Interviewer: What chemical problem does this site pose?

Designer: The target, a transcriptional regulator from Limosilactobacillus, presents a largely helical surface where aromatic and aliphatic side chains lie among charged ones. A minibinder must cover the greasy parts while accommodating their polar neighbours. All structures and binding effects here are computed, not measured.

Interviewer: The target sequence is: MKTSVEKMVIAMLKEYPRLDQKINDRREEIKRFDWSTDENVGGGRAQYKPWTYYDTLIDRWQQDNQINAWQREKAAISDCYNHADEDTQLIIRSVYFGRGETIRSLIATDQLYCSLKTAYAKRNHFIEDVARRLHILFL

The starting binder, 68 residues long, is: QSKAERDQALADFIENSLEYANANPELANRRFALYRAYRKNPDSEALFQEILKEGKEAKKQLEELRAQ

The predicted pose of the binder on its target:
Amino acid sequence: MKTSVEKMVIAMLKEYPRLDQKINDRREEIKRFDWSTDENVGGGRAQYKPWTYYDTLIDRWQQDNQINAWQREKAAISDCYNHADEDTQLIIRSVYFGRGETIRSLIATDQLYCSLKTAYAKRNHFIEDVARRLHILFL
Amino acid sequence: QSKAERDQALADFIENSLEYANANPELANRRFALYRAYRKNPDSEALFQEILKEGKEAKKQLEELRAQ
Repeated sequence: MKTSVEKMVIAMLKEYPRLDQKINDRREEIKRFDWSTDENVGGGRAQYKPWTYYDTLIDRWQQDNQINAWQREKAAISDCYNHADEDTQLIIRSVYFGRGETIRSLIATDQLYCSLKTAYAKRNHFIEDVARRLHILFL
Repeated sequence: QSKAERDQALADFIENSLEYANANPELANRRFALYRAYRKNPDSEALFQEILKEGKEAKKQLEELRAQ
């Protein structure tokens, strides 16, 4: 695996805990800038939004390249994480999703019970799995 | 059911589906497809009954999410 691909996946792992918030923020941004159907109706009933308001919003959300990219990254990471063994899950969660612990620290504090070599092999395997699911492993 | 009642049920369904979308994106996409299918064929009683069924589930799911 090329170093550039590894760095790209690591960046995605570090952003993973914030992807839902980013998707929501982008959806709200798109909702606020849809001028074609927004009649300034309040929320609630008979809001008198034309049906084309909802059609347009759904189209904009589903066609947004940034939302689609974040959803693909989220799905790839989630699927790999959910199928990984407990040691791999601990490594990825502690090192990348949390405050950035080291593998050495996990071993030193008896949170992880494999060798340092085995721990790096599990971490590298996980990164390759994410890259494979995103079809970027051999870039 | 009057047209106004059917329109209100459809509006409730799509509003709740939009609000729940991030909690389950795959479910949201299926609900958006149901909404569009009914919009294209509003005489379909079968599609409208599916909207009522999914609308009750969407409302329940939002109430559960807000209670957390």

How do they meet?

Designer: The binder's first helix lies against the target's W51, Y54, L57, I58 and W61. Its second also covers W51, Y54 and I58, and forms salt bridges to the target's D55 and D59.

Interviewer: Take E to V at position 15, Y to F at position 35 and I to L at position 51.

Designer: Predicted binding is reduced, with no reliable pose. The binder's first-helix E15 had bonded to the target's K49 and Y54, which valine cannot do. Its second-helix Y35 had hydrogen-bonded to the target's W51 backbone, while third-helix I51 had no steady contact. The start remains the current lead.

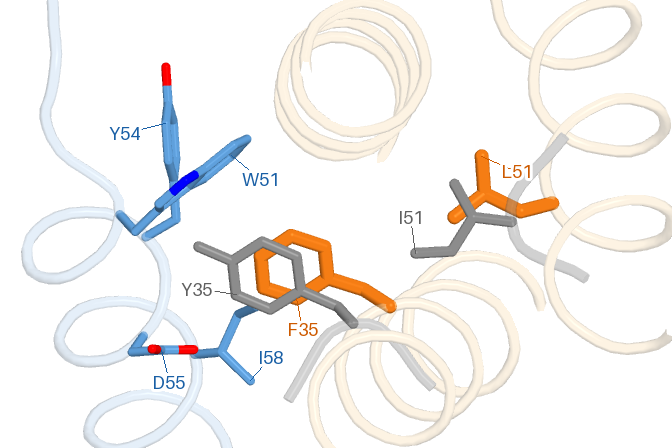
Y to F at position 35 and I to L at position 51, with target W51, Y54, D55 and I58; old side chains are gray, new ones orange and target residues blue. Here and below, any dashes link polar atoms that lie close in one sampled model; the text follows the consensus of the predictions, so the two can differ.

Interviewer: What about L to M at position 18, Y to F at position 35 and R to T at position 39?

Designer: The modelled interaction gets stronger, making this the current lead. Like leucine, first-helix M18 covers the target's Y54, L57 and W61. On the second helix, F35 loses its hydrogen bond and I58 contact, and T39 gives up the salt bridge to target D55, which the binder's R36 picks up. No single change can take the credit.

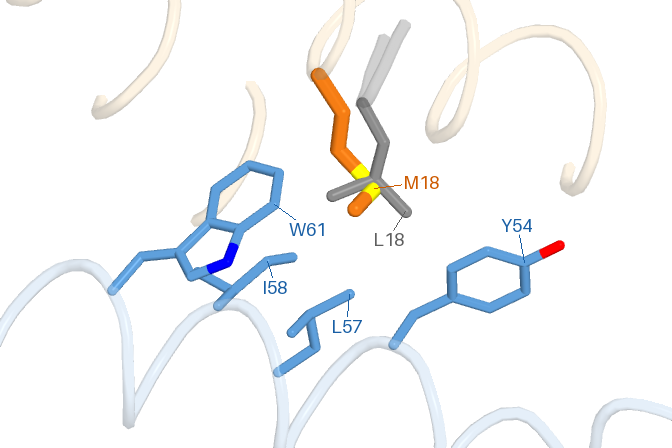
L to M at position 18, with target Y54, L57, I58 and W61.

Interviewer: And E to K at position 15, N to S at position 29 and F to I at position 32?

Designer: Predicted binding is essentially unchanged, so the current lead stays. The binder's K15 and second-helix S29 lose hydrogen bonds to target Y54 and Q62 respectively, while I32, on that same helix, still touches target I58. Those bonds may be dispensable, or offset by new contacts elsewhere.

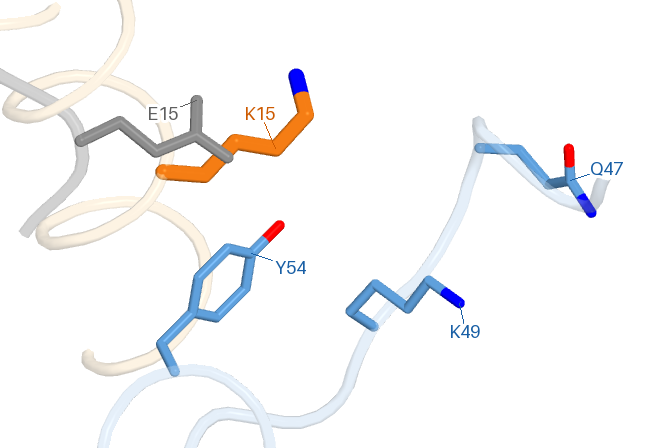
E to K at position 15, with target Q47, K49 and Y54.

Interviewer: How about N to A at position 22, N to D at position 29 and F to Y at position 35?

Designer: The modelled interaction gets much weaker, and no pose is dependable. The binder's first-helix N22 had hydrogen-bonded to target D20, N24 and R27, which alanine's methyl cannot do. That may matter, but the other changes cloud the cause.

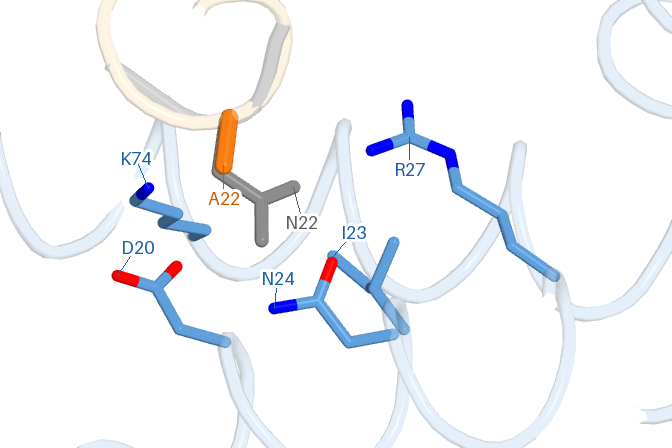
N to A at position 22, overlaid on the earlier pose, with target D20, I23, N24, R27 and K74.

Interviewer: Consider I to F at position 14, E to R at position 15 and N to Q at position 22.

Designer: Predicted binding is greatly reduced, without a trustworthy pose. The binder's first-helix I14 had nestled against target Y54 and I58, where a ring might crowd. Both other changes also disturb hydrogen-bonding residues.

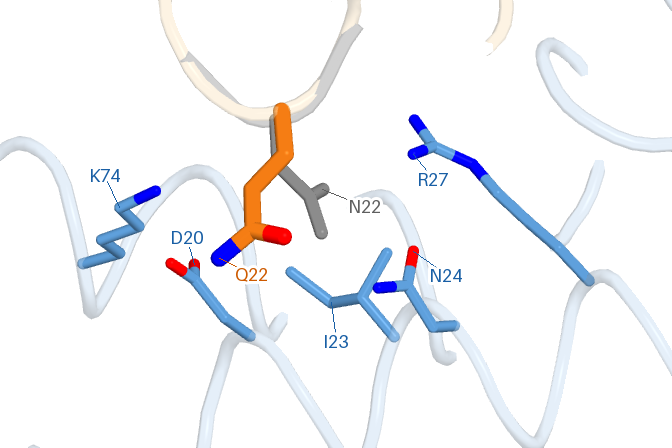
N to Q at position 22, overlaid on the earlier pose, with target D20, I23, N24, R27 and K74.

Interviewer: What does F to Y at position 32 do?

Designer: It improves predicted binding, and this mutant becomes the current lead. The ring still rests on target I58, which the binder's M18 now reaches too. The added hydroxyl may suit the polar rim of this patch, although it shows no hydrogen bond.

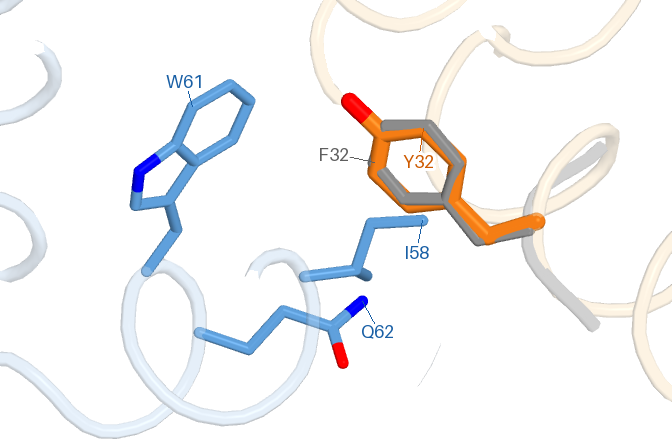
F to Y at position 32, with target I58, W61 and Q62.

Interviewer: Now N to K at position 22, N to D at position 24 and K to A at position 56?

Designer: The modelled interaction gets stronger, and all three changes enter the current lead. The binder's K22 abandons the asparagine's hydrogen bonds and only grazes target N24, so that network is evidently not essential. Its loop D24 and third-helix A56 make no steady contact. Elsewhere, binder D7 gains a hydrogen bond to target W51 and binder P25 meets target D20, but the contacts don't clearly explain the gain.

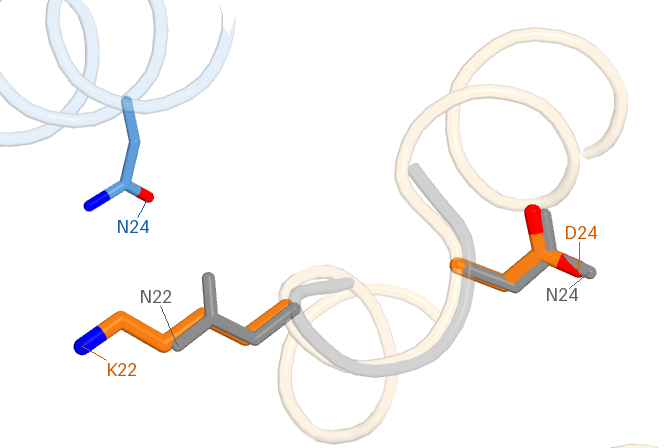
N to K at position 22 and N to D at position 24, with target N24 and the old binder overlaid on the new pose.

Interviewer: Take A to S at position 11, P to K at position 25 and R to W at position 36.

Designer: Predicted binding falls sharply, leaving no credible pose. On the binder's second helix, R36 had paired with target D55 and D59, which neutral tryptophan cannot match, and P25 had rested on target D20. First-helix A11 had only brushed target W51. Losing the charge is a plausible cause.

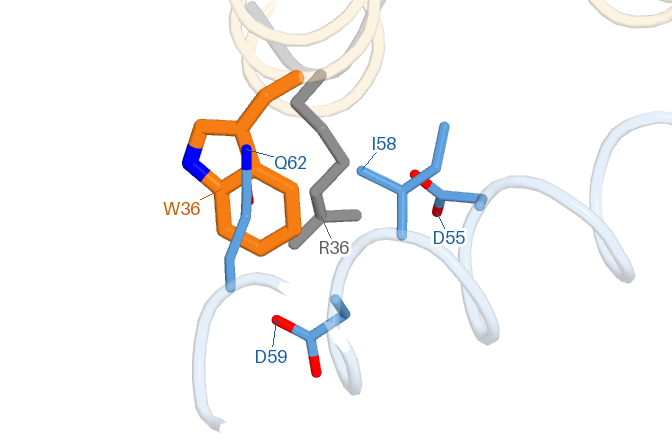
R to W at position 36, overlaid on the earlier pose, with target D55, I58, D59 and Q62.

Interviewer: And Y to F at position 32?

Designer: The modelled interaction gets much weaker. The ring keeps target I58 and W61 but loses R27, and the binder's I14 slips off I58. Only the hydroxyl is removed, so I infer that it helps seat the ring between greasy and polar neighbours.

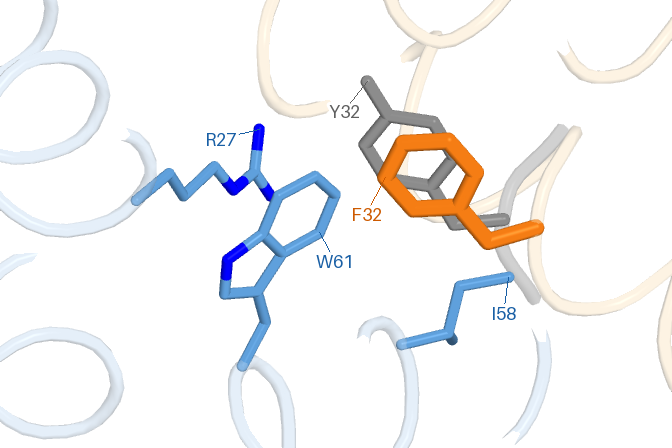
Y to F at position 32, with target R27, I58 and W61.

Interviewer: What of E to Q at position 15, P to L at position 25 and E to Y at position 26?

Designer: Predicted binding is greatly reduced. The pose shifts, though the binder's Q15 keeps its hydrogen bond to target Y54. On the second helix, L25 leaves target D20, and uncharged Y26 forfeits a salt bridge to target K74, possibly loosening this end of the interface.

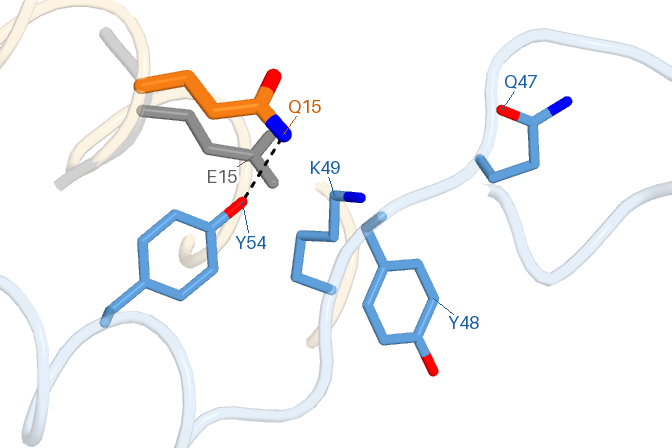
E to Q at position 15, with target Q47, Y48, K49 and Y54.

Interviewer: How about L to W at position 10, N to G at position 29 and T to N at position 39?

Designer: The modelled interaction becomes far weaker, with no convincing pose. The binder's first-helix L10 and its T39 had both touched target W51, while N29 and T39 had hydrogen-bonded to target R27 and D55 respectively. Tryptophan may be too bulky, and glycine may destabilize the helix.

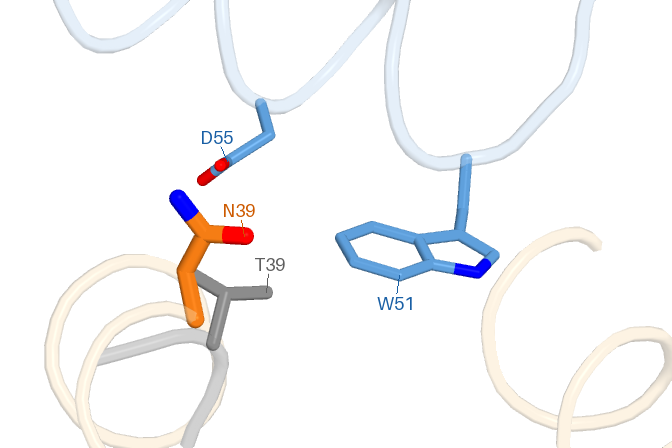
T to N at position 39, overlaid on the earlier pose, with target W51 and D55.

Interviewer: Consider A to S at position 11, E to Y at position 15 and F to Y at position 35.

Designer: Predicted binding drops steeply. The binder's S11 and Y35 gain hydrogen bonds to the target's W51 backbone and D55 respectively. But Y35 leaves target W51 and Y54, and Y15 trades Y54 for Y48. The new bonds apparently cannot repay the lost aromatic packing.

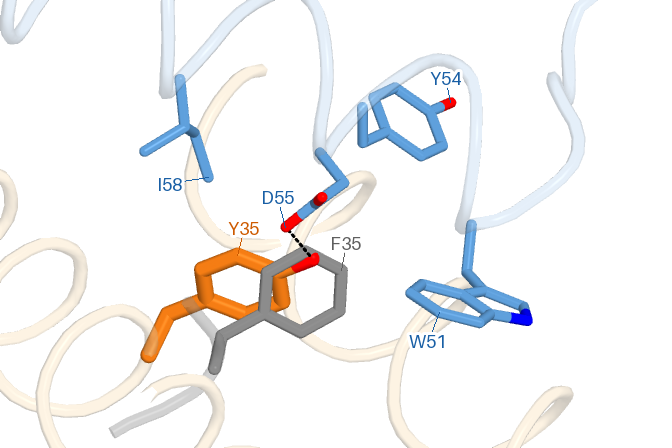
F to Y at position 35, with target W51, Y54, D55 and I58.

Interviewer: What about D to F at position 7, L to F at position 10 and R to H at position 36?

Designer: The modelled interaction gets weaker, and the pose moves. The binder's first-helix F7 touches target W51 without aspartate's hydrogen bond, and F10 switches from W51 to I58. Shorter, mostly neutral H36 keeps target Q62 but loses the salt bridges, which probably contributes.

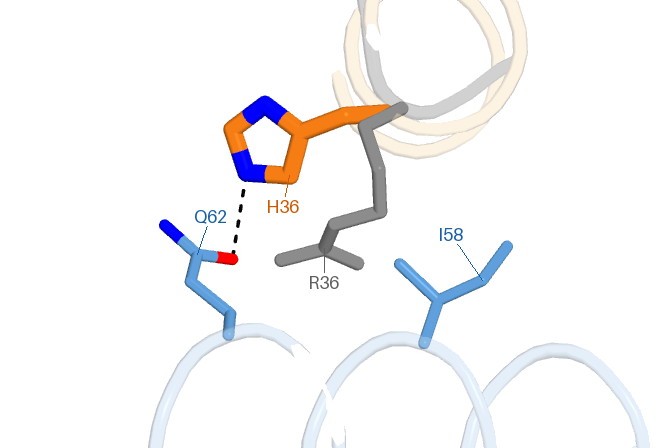
R to H at position 36, with target I58 and Q62 and the old binder overlaid on the new pose.

Interviewer: And E to V at position 15, D to N at position 24 and E to A at position 26?

Designer: Predicted binding is much reduced. The binder's V15 touches target Y54 without hydrogen bonding, and position 24 still has no steady contact. Its A26 escapes a like-charge approach to target D20 but loses the K74 salt bridge. Removing these acids may cost more than it relieves.

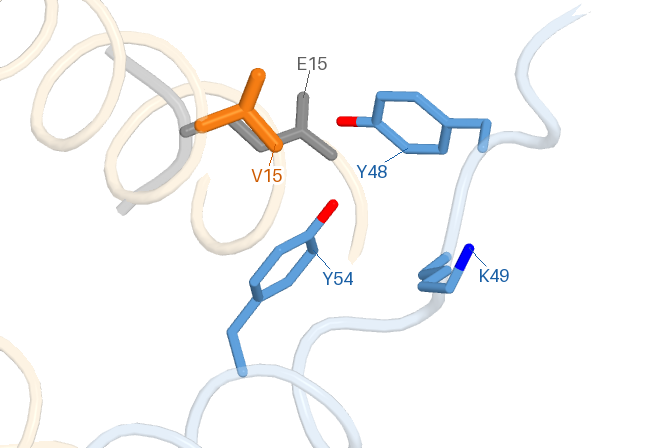
E to V at position 15, with target Y48, K49 and Y54.

Interviewer: Take E to L at position 15, M to L at position 18 and N to W at position 29.

Designer: The modelled interaction weakens greatly, and no pose is reliable. The binder's E15 and N29 had hydrogen-bonded to target Y54 and R27 respectively, roles these hydrophobic replacements suit poorly. Branched leucine may also follow target Y54, I58 and W61 less closely than flexible methionine.

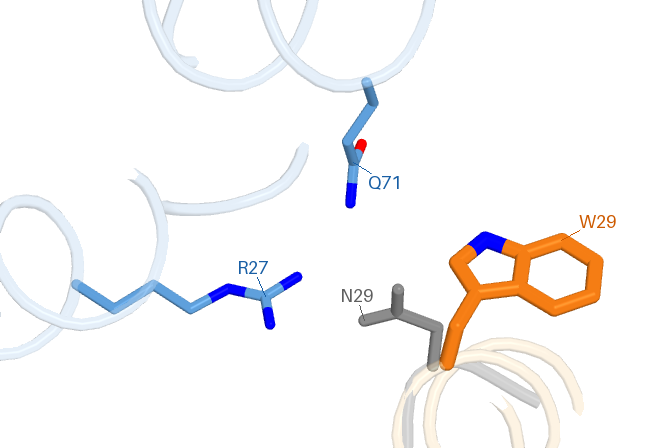
N to W at position 29, overlaid on the earlier pose, with target R27 and Q71.

Interviewer: Now A to R at position 11, E to R at position 15 and E to D at position 26?

Designer: Predicted binding is far lower. The binder's R11 reaches target P50 and W51, but R15 only skims Y54. Its D26 preserves the salt bridge to target K74, so that bridge alone is insufficient. Added positive charge near target K49 might be unwelcome.

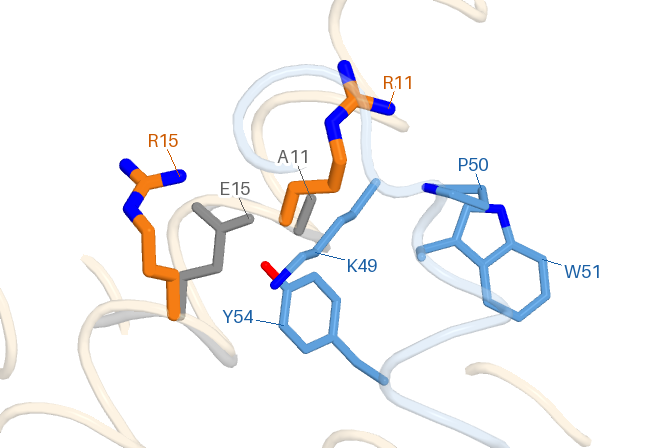
A to R at position 11 and E to R at position 15, with target K49, P50, W51 and Y54.

Interviewer: What of L to I at position 10, E to R at position 26 and R to Y at position 36?

Designer: The modelled interaction gets much weaker, with no dependable pose. The binder's R26 would bring positive charge toward target K74, and Y36 cannot form salt bridges to target D55 and D59. Either seems costlier than reshaping the side chain against target W51.

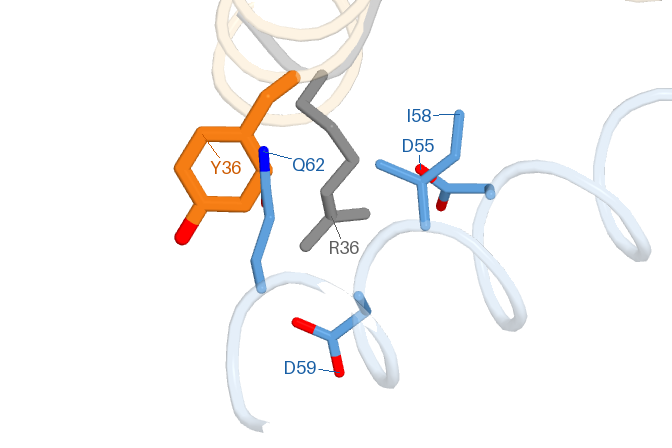
R to Y at position 36, overlaid on the earlier pose, with target D55, I58, D59 and Q62.

Interviewer: How about L to I at position 10, R to E at position 36 and T to P at position 39?

Designer: Predicted binding is sharply reduced. The binder's I10 still covers target W51, but E36 loses target D55 and D59, probably repelled by them. Its P39 leaves W51, loses the hydrogen bond to D55 and may distort the helix.

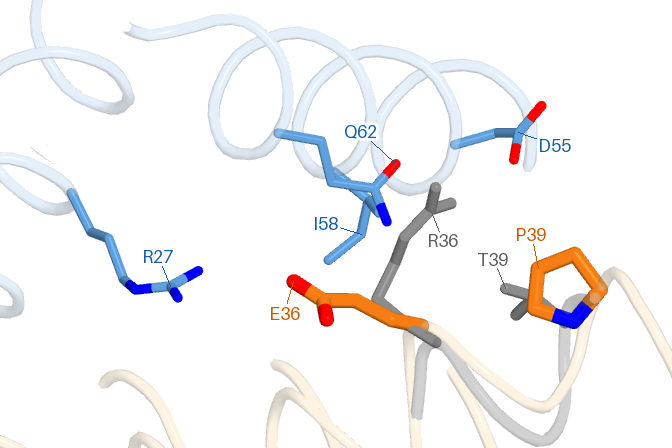
R to E at position 36 and T to P at position 39, with target R27, D55, I58 and Q62 and the old binder overlaid on the new pose.

Interviewer: And D to E at position 7, L to N at position 10 and M to Q at position 18?

Designer: The modelled interaction gets far weaker. The binder's E7 stays on target W51, but N10 hardly reaches it. Its Q18 keeps target W61 and hydrogen-bonds to E28, yet leaves Y54 and I58. Polar amides seem poor covers for this greasy surface.

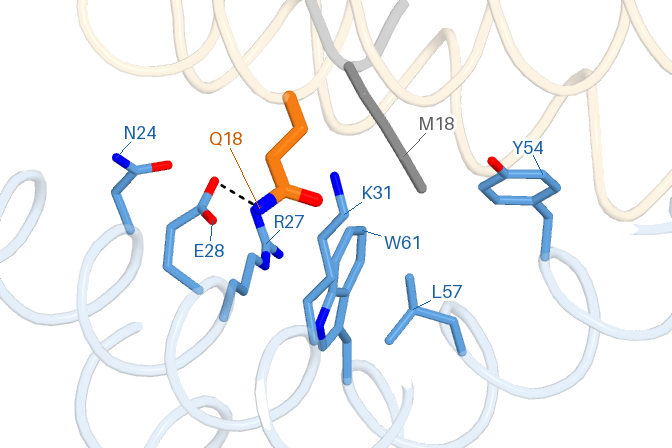
M to Q at position 18, with target N24, R27, E28, K31, Y54, L57 and W61.

Interviewer: Which design is best overall?

Designer: The current lead, carrying M18, K22, D24, Y32, F35, T39 and A56. Its predicted binding is greatly improved over the start, and its modelled interface is confident.

Its sequence is: QSKAERDQALADFIENSMEYAKADPELANRRYALFRAYTKNPDSEALFQEILKEGAEAKKQLEELRAQ

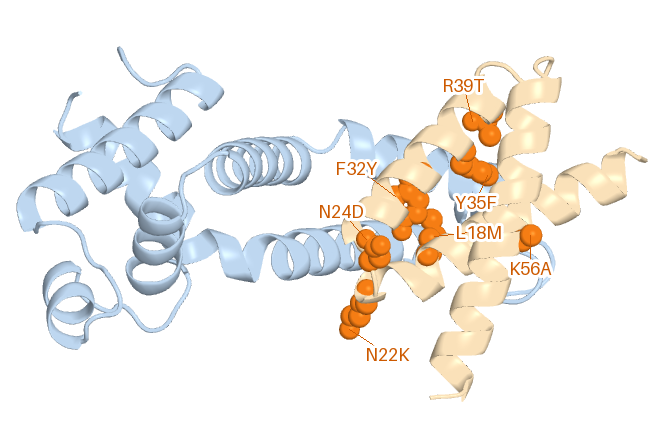
The final complex, with the target pale blue, the binder pale orange and side chains that differ from the start as orange spheres.

Interviewer: What does this target want from a binder?

Designer: The predictions favor hydrophobic binder residues, L10, I14, M18 and F35, over the target's W51, Y54, I58 and W61. They favor tyrosine at binder position 32, beside target R27, the only preference isolated by single changes.

Around that core, they favor a long positive side chain, binder R36, against target D55 and D59, and an acid at position 26 facing target K74. The binder's D7, E15, N29 and T39 supply hydrogen bonds to target W51, Y54, R27 and D55 respectively.

With less certainty, since those changes come in groups, the predictions argue against polar or oversized replacements in the hydrophobic core, removing or reversing the charges at binder positions 26 and 36, and trading packing for extra hydrogen bonds.